The target was a bacterial histidine phosphatase family protein.

Target sequence: MSKTIYLARHGETEYNRLQKITGQLDIPLNDVGLEQAMMLSLSLKDIYFDVIYSSSLKRCRQTVTEVKKFHKGVPIVFDSRLKECNAGVMEGEPCSVMADYTEKFTPRGGESFYHLKSRVRDFLADQIYAKDFENILVVSHGGPIKVIRSFFENTDTLSEKEMSIKNANYWIIKTNLKELTIHTR

Starting minibinder: MIRLTKKQLLKKAKTDKDFEKQMKERGVSISELKSDMHVIIEYIFFLKMNGPKGQTIKVNFGK

Modelled complex:
């Protein structure tokens, strides 16, 4: 059984425009982000989905609201494991300080990248591998999308720029549940 | 290239002491994970970072 997984990032927020760490601050789409969500919806309108999974943060809910216009009968499941990393006290800081956010570091009031990876891995087990859905849309944020993509693809040689996904764009993963390929570092 | 069945990968995960140590550092007991698939997914991520350098491992989930 094969699955096709569309990994879509929410539309632009003001914090994205200002290059600020958003984390789990519930920042809504800005005007550009709303337009992006409408365009994303149009680009997906003729694709069949069995299910839509989404982060519950407002910017993802707003993006899904647009996508739902052409997918009215498709079940939508909000899953908190798809939220962006909680960056705690770093939220609102310039994105350039993410270099100080090492894998084990836990910002005050936030979570480590270990915790982010753990909850996204649980999502993969529970909602991707444990379910029979074949055509799946996941609406989420930069962090969780990178975790999901790195599970299915060899990303070790990709630059940060090559791993990033633009607002309201999507990545397509086609996977064969009969065989999985693992590339070690 | 290394080729493993799902069962072989699961057995390796349950006996790999370095994987057990890493999971324990995260506060997770492998025996307490909800299913074999949860164990396998965690182990795949562990192998990507800590497996034999520059290897390709194919896992067959076929019946």
């Amino acid at each position: 059984m094969s699955k096709t997984i569309y990994l879509a990032r929410h539309g632009e927020t003001e914090y994205n425009r200002l290059q600020k760490i958003t984390g789990q601050l519930d920042i809504p789409l800005n005007d550009v982000g709303l337009e992006q969500a409408m365009m994303l919806s149009l680009s997906l309108k003729d694709i069949y989905f069995d299910v839509i999974y989404s982060s519950s943060l407002k910017r993802c809910r707003q993006t899904v609201t647009e996508v739902k216009k052409f997918h009215k009968g498709v079940p939508i499941v909000f899953d908190s494991r798809l939220k962006e990393c909680n960056a705690g006290v770093m939220e609102g800081e310039p994105c350039s300080v993410m270099a100080d956010y090492t894998e084990k570091f836990t910002p005050r009031g936030g979570e480590s990248f270990y915790h982010l990876k753990s909850r996204v891995r649980d999502f993969l087990a529970d909602q991707i591998y444990a379910k029979d859905f074949e055509n799946i849309l996941v609406v989420s944020h930069g962090g969780p999308i990178k975790v999901i993509r790195s599970f299915f693809e060899n990303t070790d040689t990709l630059s940060e720029k090559e791993m990033s996904i633009k607002n309201a764009n999507y990545w397509i993963i086609k996977t064969n549940l009969k065989e999985l390929t693992i590339h070690t570092r | 290239m290394i080729r493993l069945t799902k069962k072989q990968l699961l057995k390796k995960a349950k006996t790999d002491k370095d994987f057990e140590k890493q999971m324990k550092e995260r506060g997770v007991s492998i025996s307490e994970l909800k299913s074999d698939m949860h164990v396998i997914i965690e182990y795949i991520f562990f192998l990507k970072m800590n497996g034999p350098k520059g290897q390709t491992i194919k896992v067959n989930f076929g019946k």

All structures and binding effects described here were computed rather than measured and, however plausible, remain predictions.

The first trial, I41L/F45M/F61Y, altered three hydrophobic binder residues. In helix 3, I41 lay against the target's R121, L124, A125, Y129 and F151, and F45 against its R121, V147 and F151, while the loop residue F61 met target L177, K178 and L180. Computed binding went down, and the starting design remained the parent. The mutant could not be placed reliably on the target, so no contacts explained the loss.

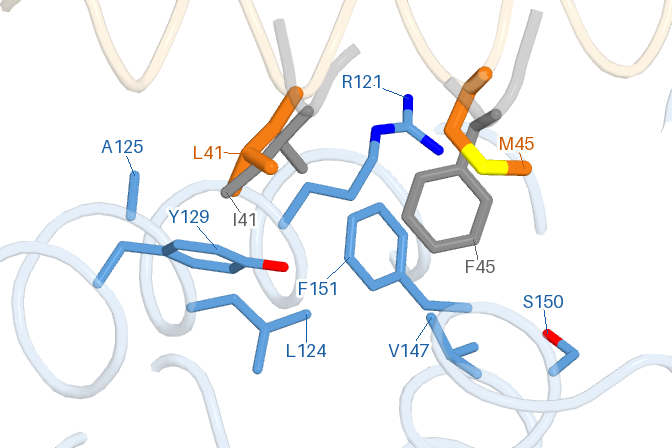
I41L and F45M near target R121, L124 and F151, with old side chains in gray, new ones in orange and target residues in blue. In every panel, a dashed line is a polar contact in that particular model; the text follows the consensus of the predictions, so the two can differ.

In R26L/E42Y/G62K, the original R26 of helix 2 touched target Y114 and S118, close to the like-charged R121. Binder E42, in helix 3, formed a salt bridge with that arginine, and the loop residue G62 hydrogen-bonded to the backbone of target K178. The combination was predicted to be harmless but no help, and was not kept. Y42 hydrogen-bonded to target S118 and D122, while L26 and K62 rested on target Y114 and K178, respectively. Gains may have offset the lost salt bridge and backbone bond.

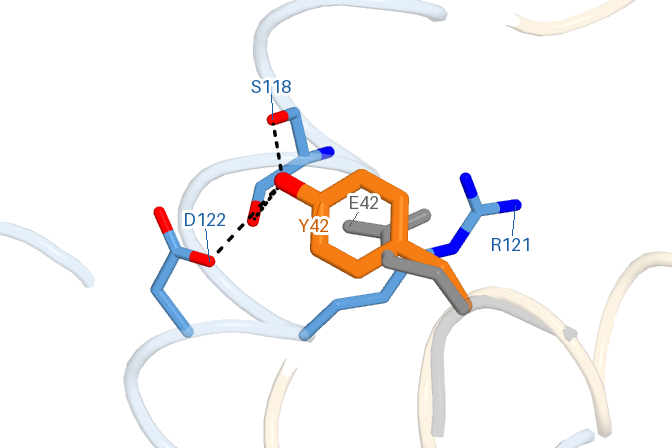
E42Y beside target S118, R121 and D122.

R26N changed only the arginine lying between target Y114, S118 and R121. Computed binding went up, and this design became the parent. N26 retained the contact with target Y114, and binder M23 joined it there. Relief of repulsion from target R121 was a likely cause; leucine would have offered the same relief, perhaps masked by its accompanying mutations.

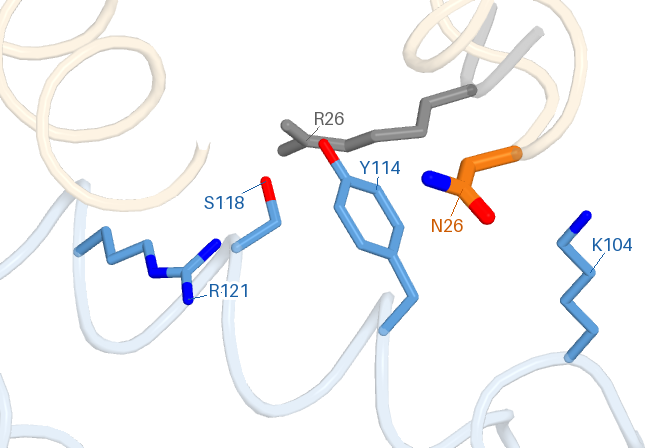
R26N with target K104, Y114, S118 and R121.

N50K placed a positive charge at a helix 3 position that had no persistent target contact. The mutation was predicted to be harmful and was discarded. K50 found no steady partner either, while binder M23 left target Y114 and binder E25 lost a salt bridge to target K104, suggesting an indirect effect.

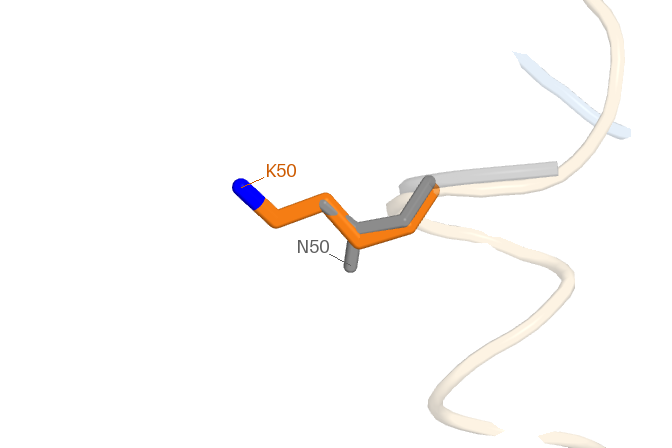
N50K, with no target residue near enough to be drawn.

Q22Y/F45W/T56K spanned helix 2, helix 3 and strand 2. Q22 had no lasting contact, F45 sat against target R121, S150 and F151, and T56 hydrogen-bonded to target H183. Together the mutations raised computed binding, and all three passed into the parent. Y22 reached target Y114, and K56 lay along target H183 without the hydrogen bond. W45 added contacts with target K117, L124 and V147 and hydrogen-bonded to S150. Its larger ring, which carries a hydrogen-bond donor, plausibly filled this site better, although its contribution was not isolated.

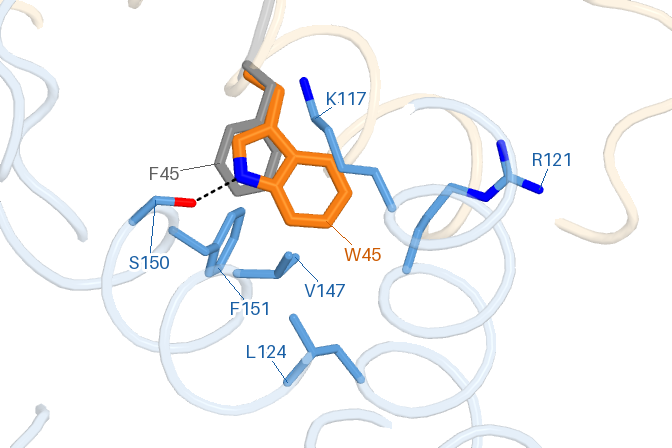
F45W among target K117, R121, L124, V147, S150 and F151.

The next trial was M37Y/E42D/V59F. In helix 3, M37 covered target A125 and Y129, and E42 engaged target Y114 and R121; in strand 2, V59 paired with the backbone of target L180. Computed binding fell sharply, and the parent was retained. No dependable pose emerged. Either new aromatic ring could have crowded the interface, but this trial alone could not separate the mutations.

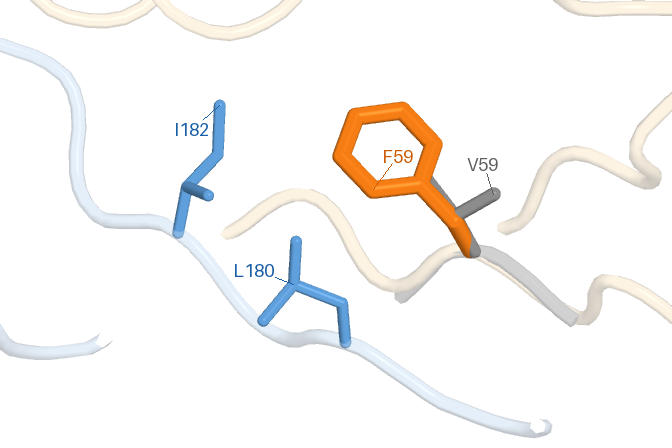
V59F next to target L180 and I182.

K56L exchanged the strand 2 lysine resting on target H183 for a branched, uncharged side chain. It lowered computed binding and was set aside. L56 touched target T181 as well as H183, but binder K34 lost its salt bridge to target D126. Extra nonpolar contact apparently did not make up for the lysine.

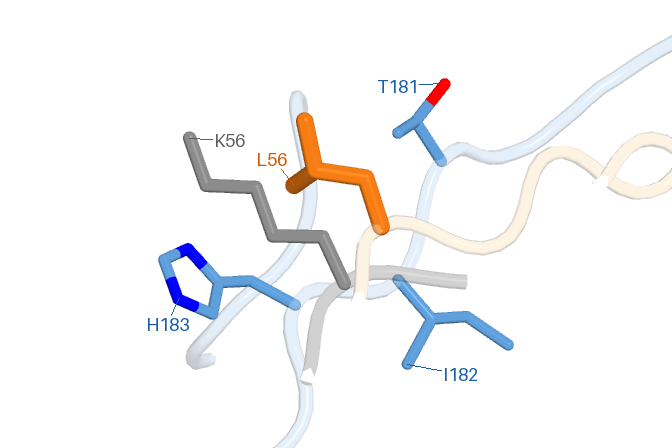
K56L alongside target T181, I182 and H183.

E42A/G51N/K56I replaced the glutamate bonded to target Y114 and R121, a loop glycine that grazed target T184, and the lysine on target H183. The set was predicted to be very harmful and was not adopted. Without a credible model of the complex, removal of the carboxylate was only one possible cause, alongside the loss of the lysine or of glycine's flexibility.

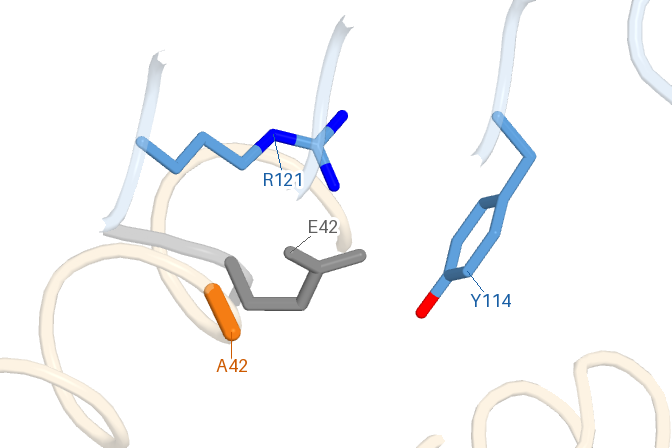
E42A with target Y114 and R121.

In Y22H/H38D/K56F, the outgoing Y22 and K56 contacted target Y114 and H183, respectively, while H38 of helix 3 touched target D122 and A125 and hydrogen-bonded to D126. Computed binding declined, leaving the parent unchanged. H22 made no steady contact, and F56 stayed on target H183. D38 gained a salt bridge to target R121 but sat near the acidic D122, so repulsion may have added to the cost of the other replacements.

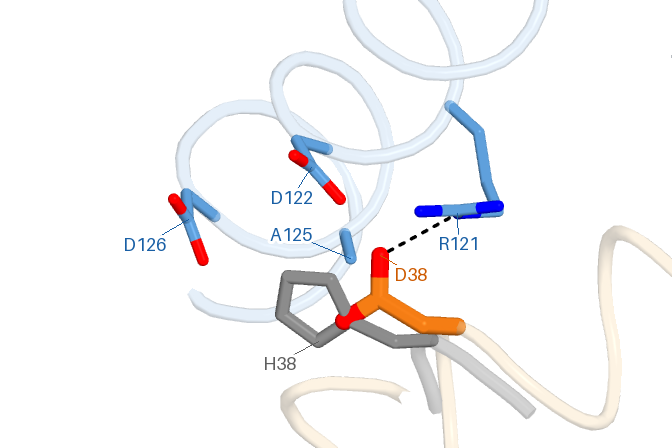
H38D amid target R121, D122, A125 and D126.

L33E introduced an acid at a binder loop position that only brushed target R121. Computed binding dropped steeply, and leucine was kept. E33 had no stable target partner, binder I41 lost contact with target L124, and binder E42 lost its hydrogen bond to target Y114. The leucine may have helped to position helix 3 from within the binder.

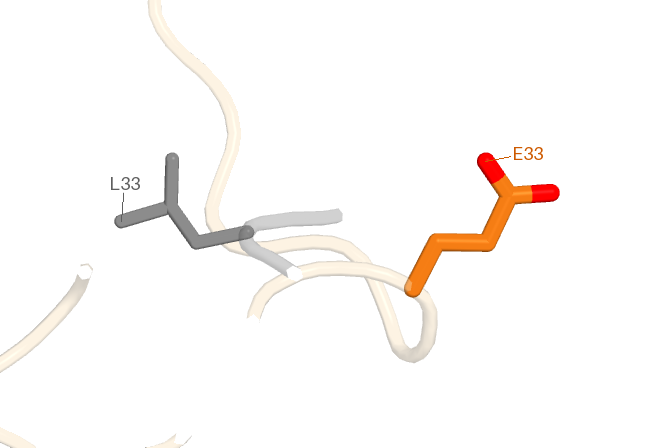
L33E, with the old binder laid onto the new pose and no target residue close enough to be drawn.

K48M altered a helix 3 lysine that hydrogen-bonded to the backbone of target S150, F151 and E153 and leaned on I182. The prediction was strongly harmful, and the mutation was rejected. M48 lay against target F151, N154 and I182 and kept its main-chain bond to R185, but the side-chain hydrogen bonds disappeared. The site probably favored an ammonium group able to donate to backbone carbonyls, which methionine lacks despite its similar size.

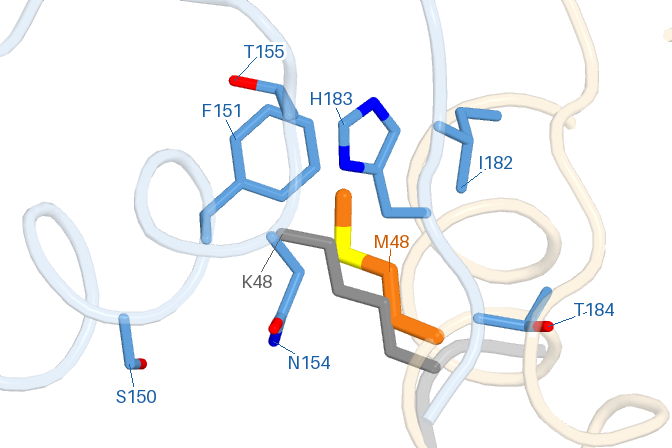
K48M near target S150, F151, N154 and I182.

E42L put a hydrocarbon in place of the carboxylate that linked target Y114 and R121. Computed binding went far down, and the parent stood. The complex could not be modelled with confidence, but this single mutation suggested that nonpolar bulk was a poor substitute for polar bonds at binder position 42.

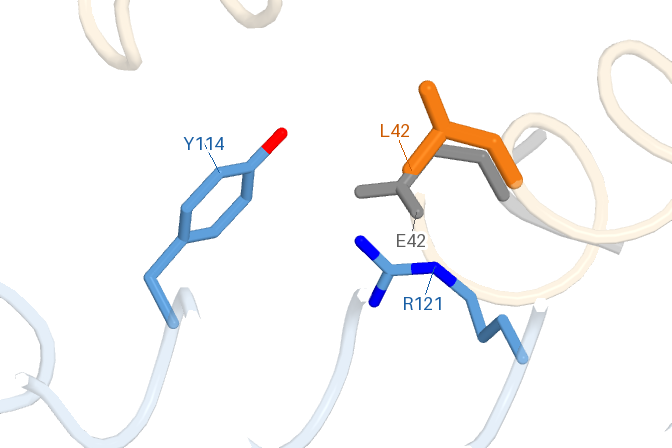
E42L beside target Y114 and R121.

H38S/W45A/K58Y replaced the histidine on target D122, A125 and D126, the tryptophan spanning target K117, L124 and F151, and a strand 2 lysine salt-bridged to target E179. A large fall in computed binding followed, and none was retained. S38 and Y58 hydrogen-bonded to target D122 and E179, respectively, whereas A45 reached only target R121. Emptying the tryptophan's site was a likely contributor, though the lost salt bridge may also have mattered.

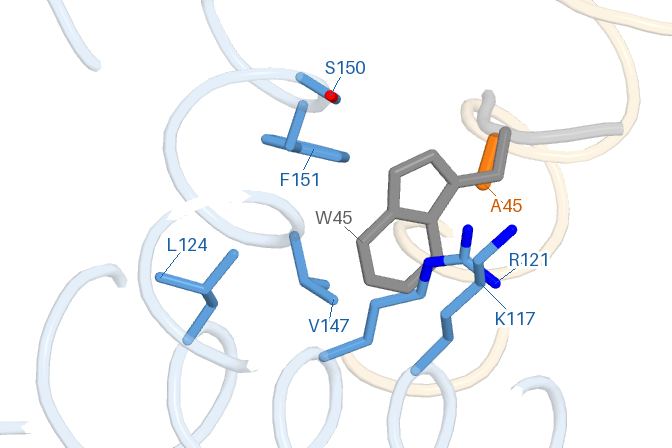
W45A among target K117, R121, L124, V147, S150 and F151.

K56T returned the lysine lying on target H183 to the starting threonine. The reversion was predicted to be harmful, so K56 stayed. T56 regained its hydrogen bond to target H183, leaving no clear explanation in the contacts. The comparison did isolate a predicted benefit of lysine, perhaps from its length or charge.

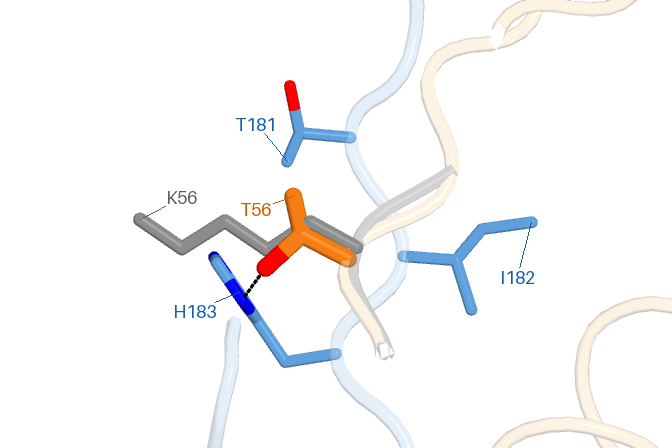
K56T alongside target T181, I182 and H183.

E42D shortened by one methylene the acid that bonded to target Y114 and R121. This mutation was predicted to be helpful and was carried forward. D42 preserved both the hydrogen bond and the salt bridge; it no longer pressed against target Y114, which binder M23 now touched again. The shorter acid may have held the same partners while leaving room for helix 2. The earlier fall with M37Y/E42D/V59F therefore probably arose from the other mutations or from the combination.

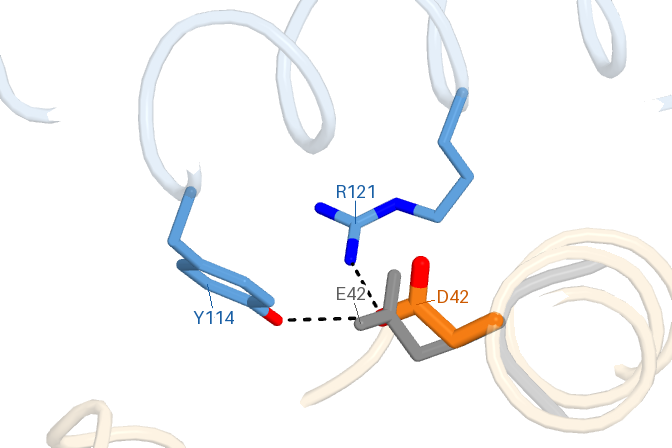
E42D with target Y114 and R121.

The best design overall carried Q22Y/R26N/E42D/F45W/T56K. Its interface was confidently modelled, and its computed binding was far above that of the start.

Final sequence: MIRLTKKQLLKKAKTDKDFEKYMKENGVSISELKSDMHVIIDYIWFLKMNGPKGQKIKVNFGK

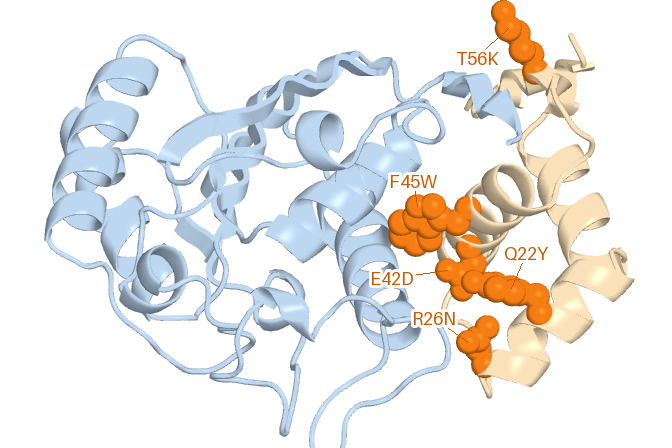
The whole final complex, with the target in pale blue, the binder in pale orange and side chains that differ from the start as orange spheres.

Taken together, the predictions favored a binder whose helix 3 covered the target's L124, V147, F151 and I182 with I41, I44 and a large aromatic residue at position 45, while strand 2 and the following loop paired with the target backbone from K178 to T184. Two polar groups flanked this core: an acid at binder position 42, preferably aspartate, for target Y114 and R121, and a lysine at position 48 for the target backbone around S150. Helix 2 fared best with a neutral asparagine at position 26 and, less certainly, tyrosine at 22, both against target Y114. At binder position 56, lysine was preferred to threonine or leucine.

The predictions argued against hydrophobic replacements at binder positions 42 and 48, and against charging L33 or N50, even though neither made much target contact. Shrinking binder W45, placing an acid at position 38 and adding aromatic bulk at 37 or 59 also appeared unfavorable, although these were tested only alongside other mutations.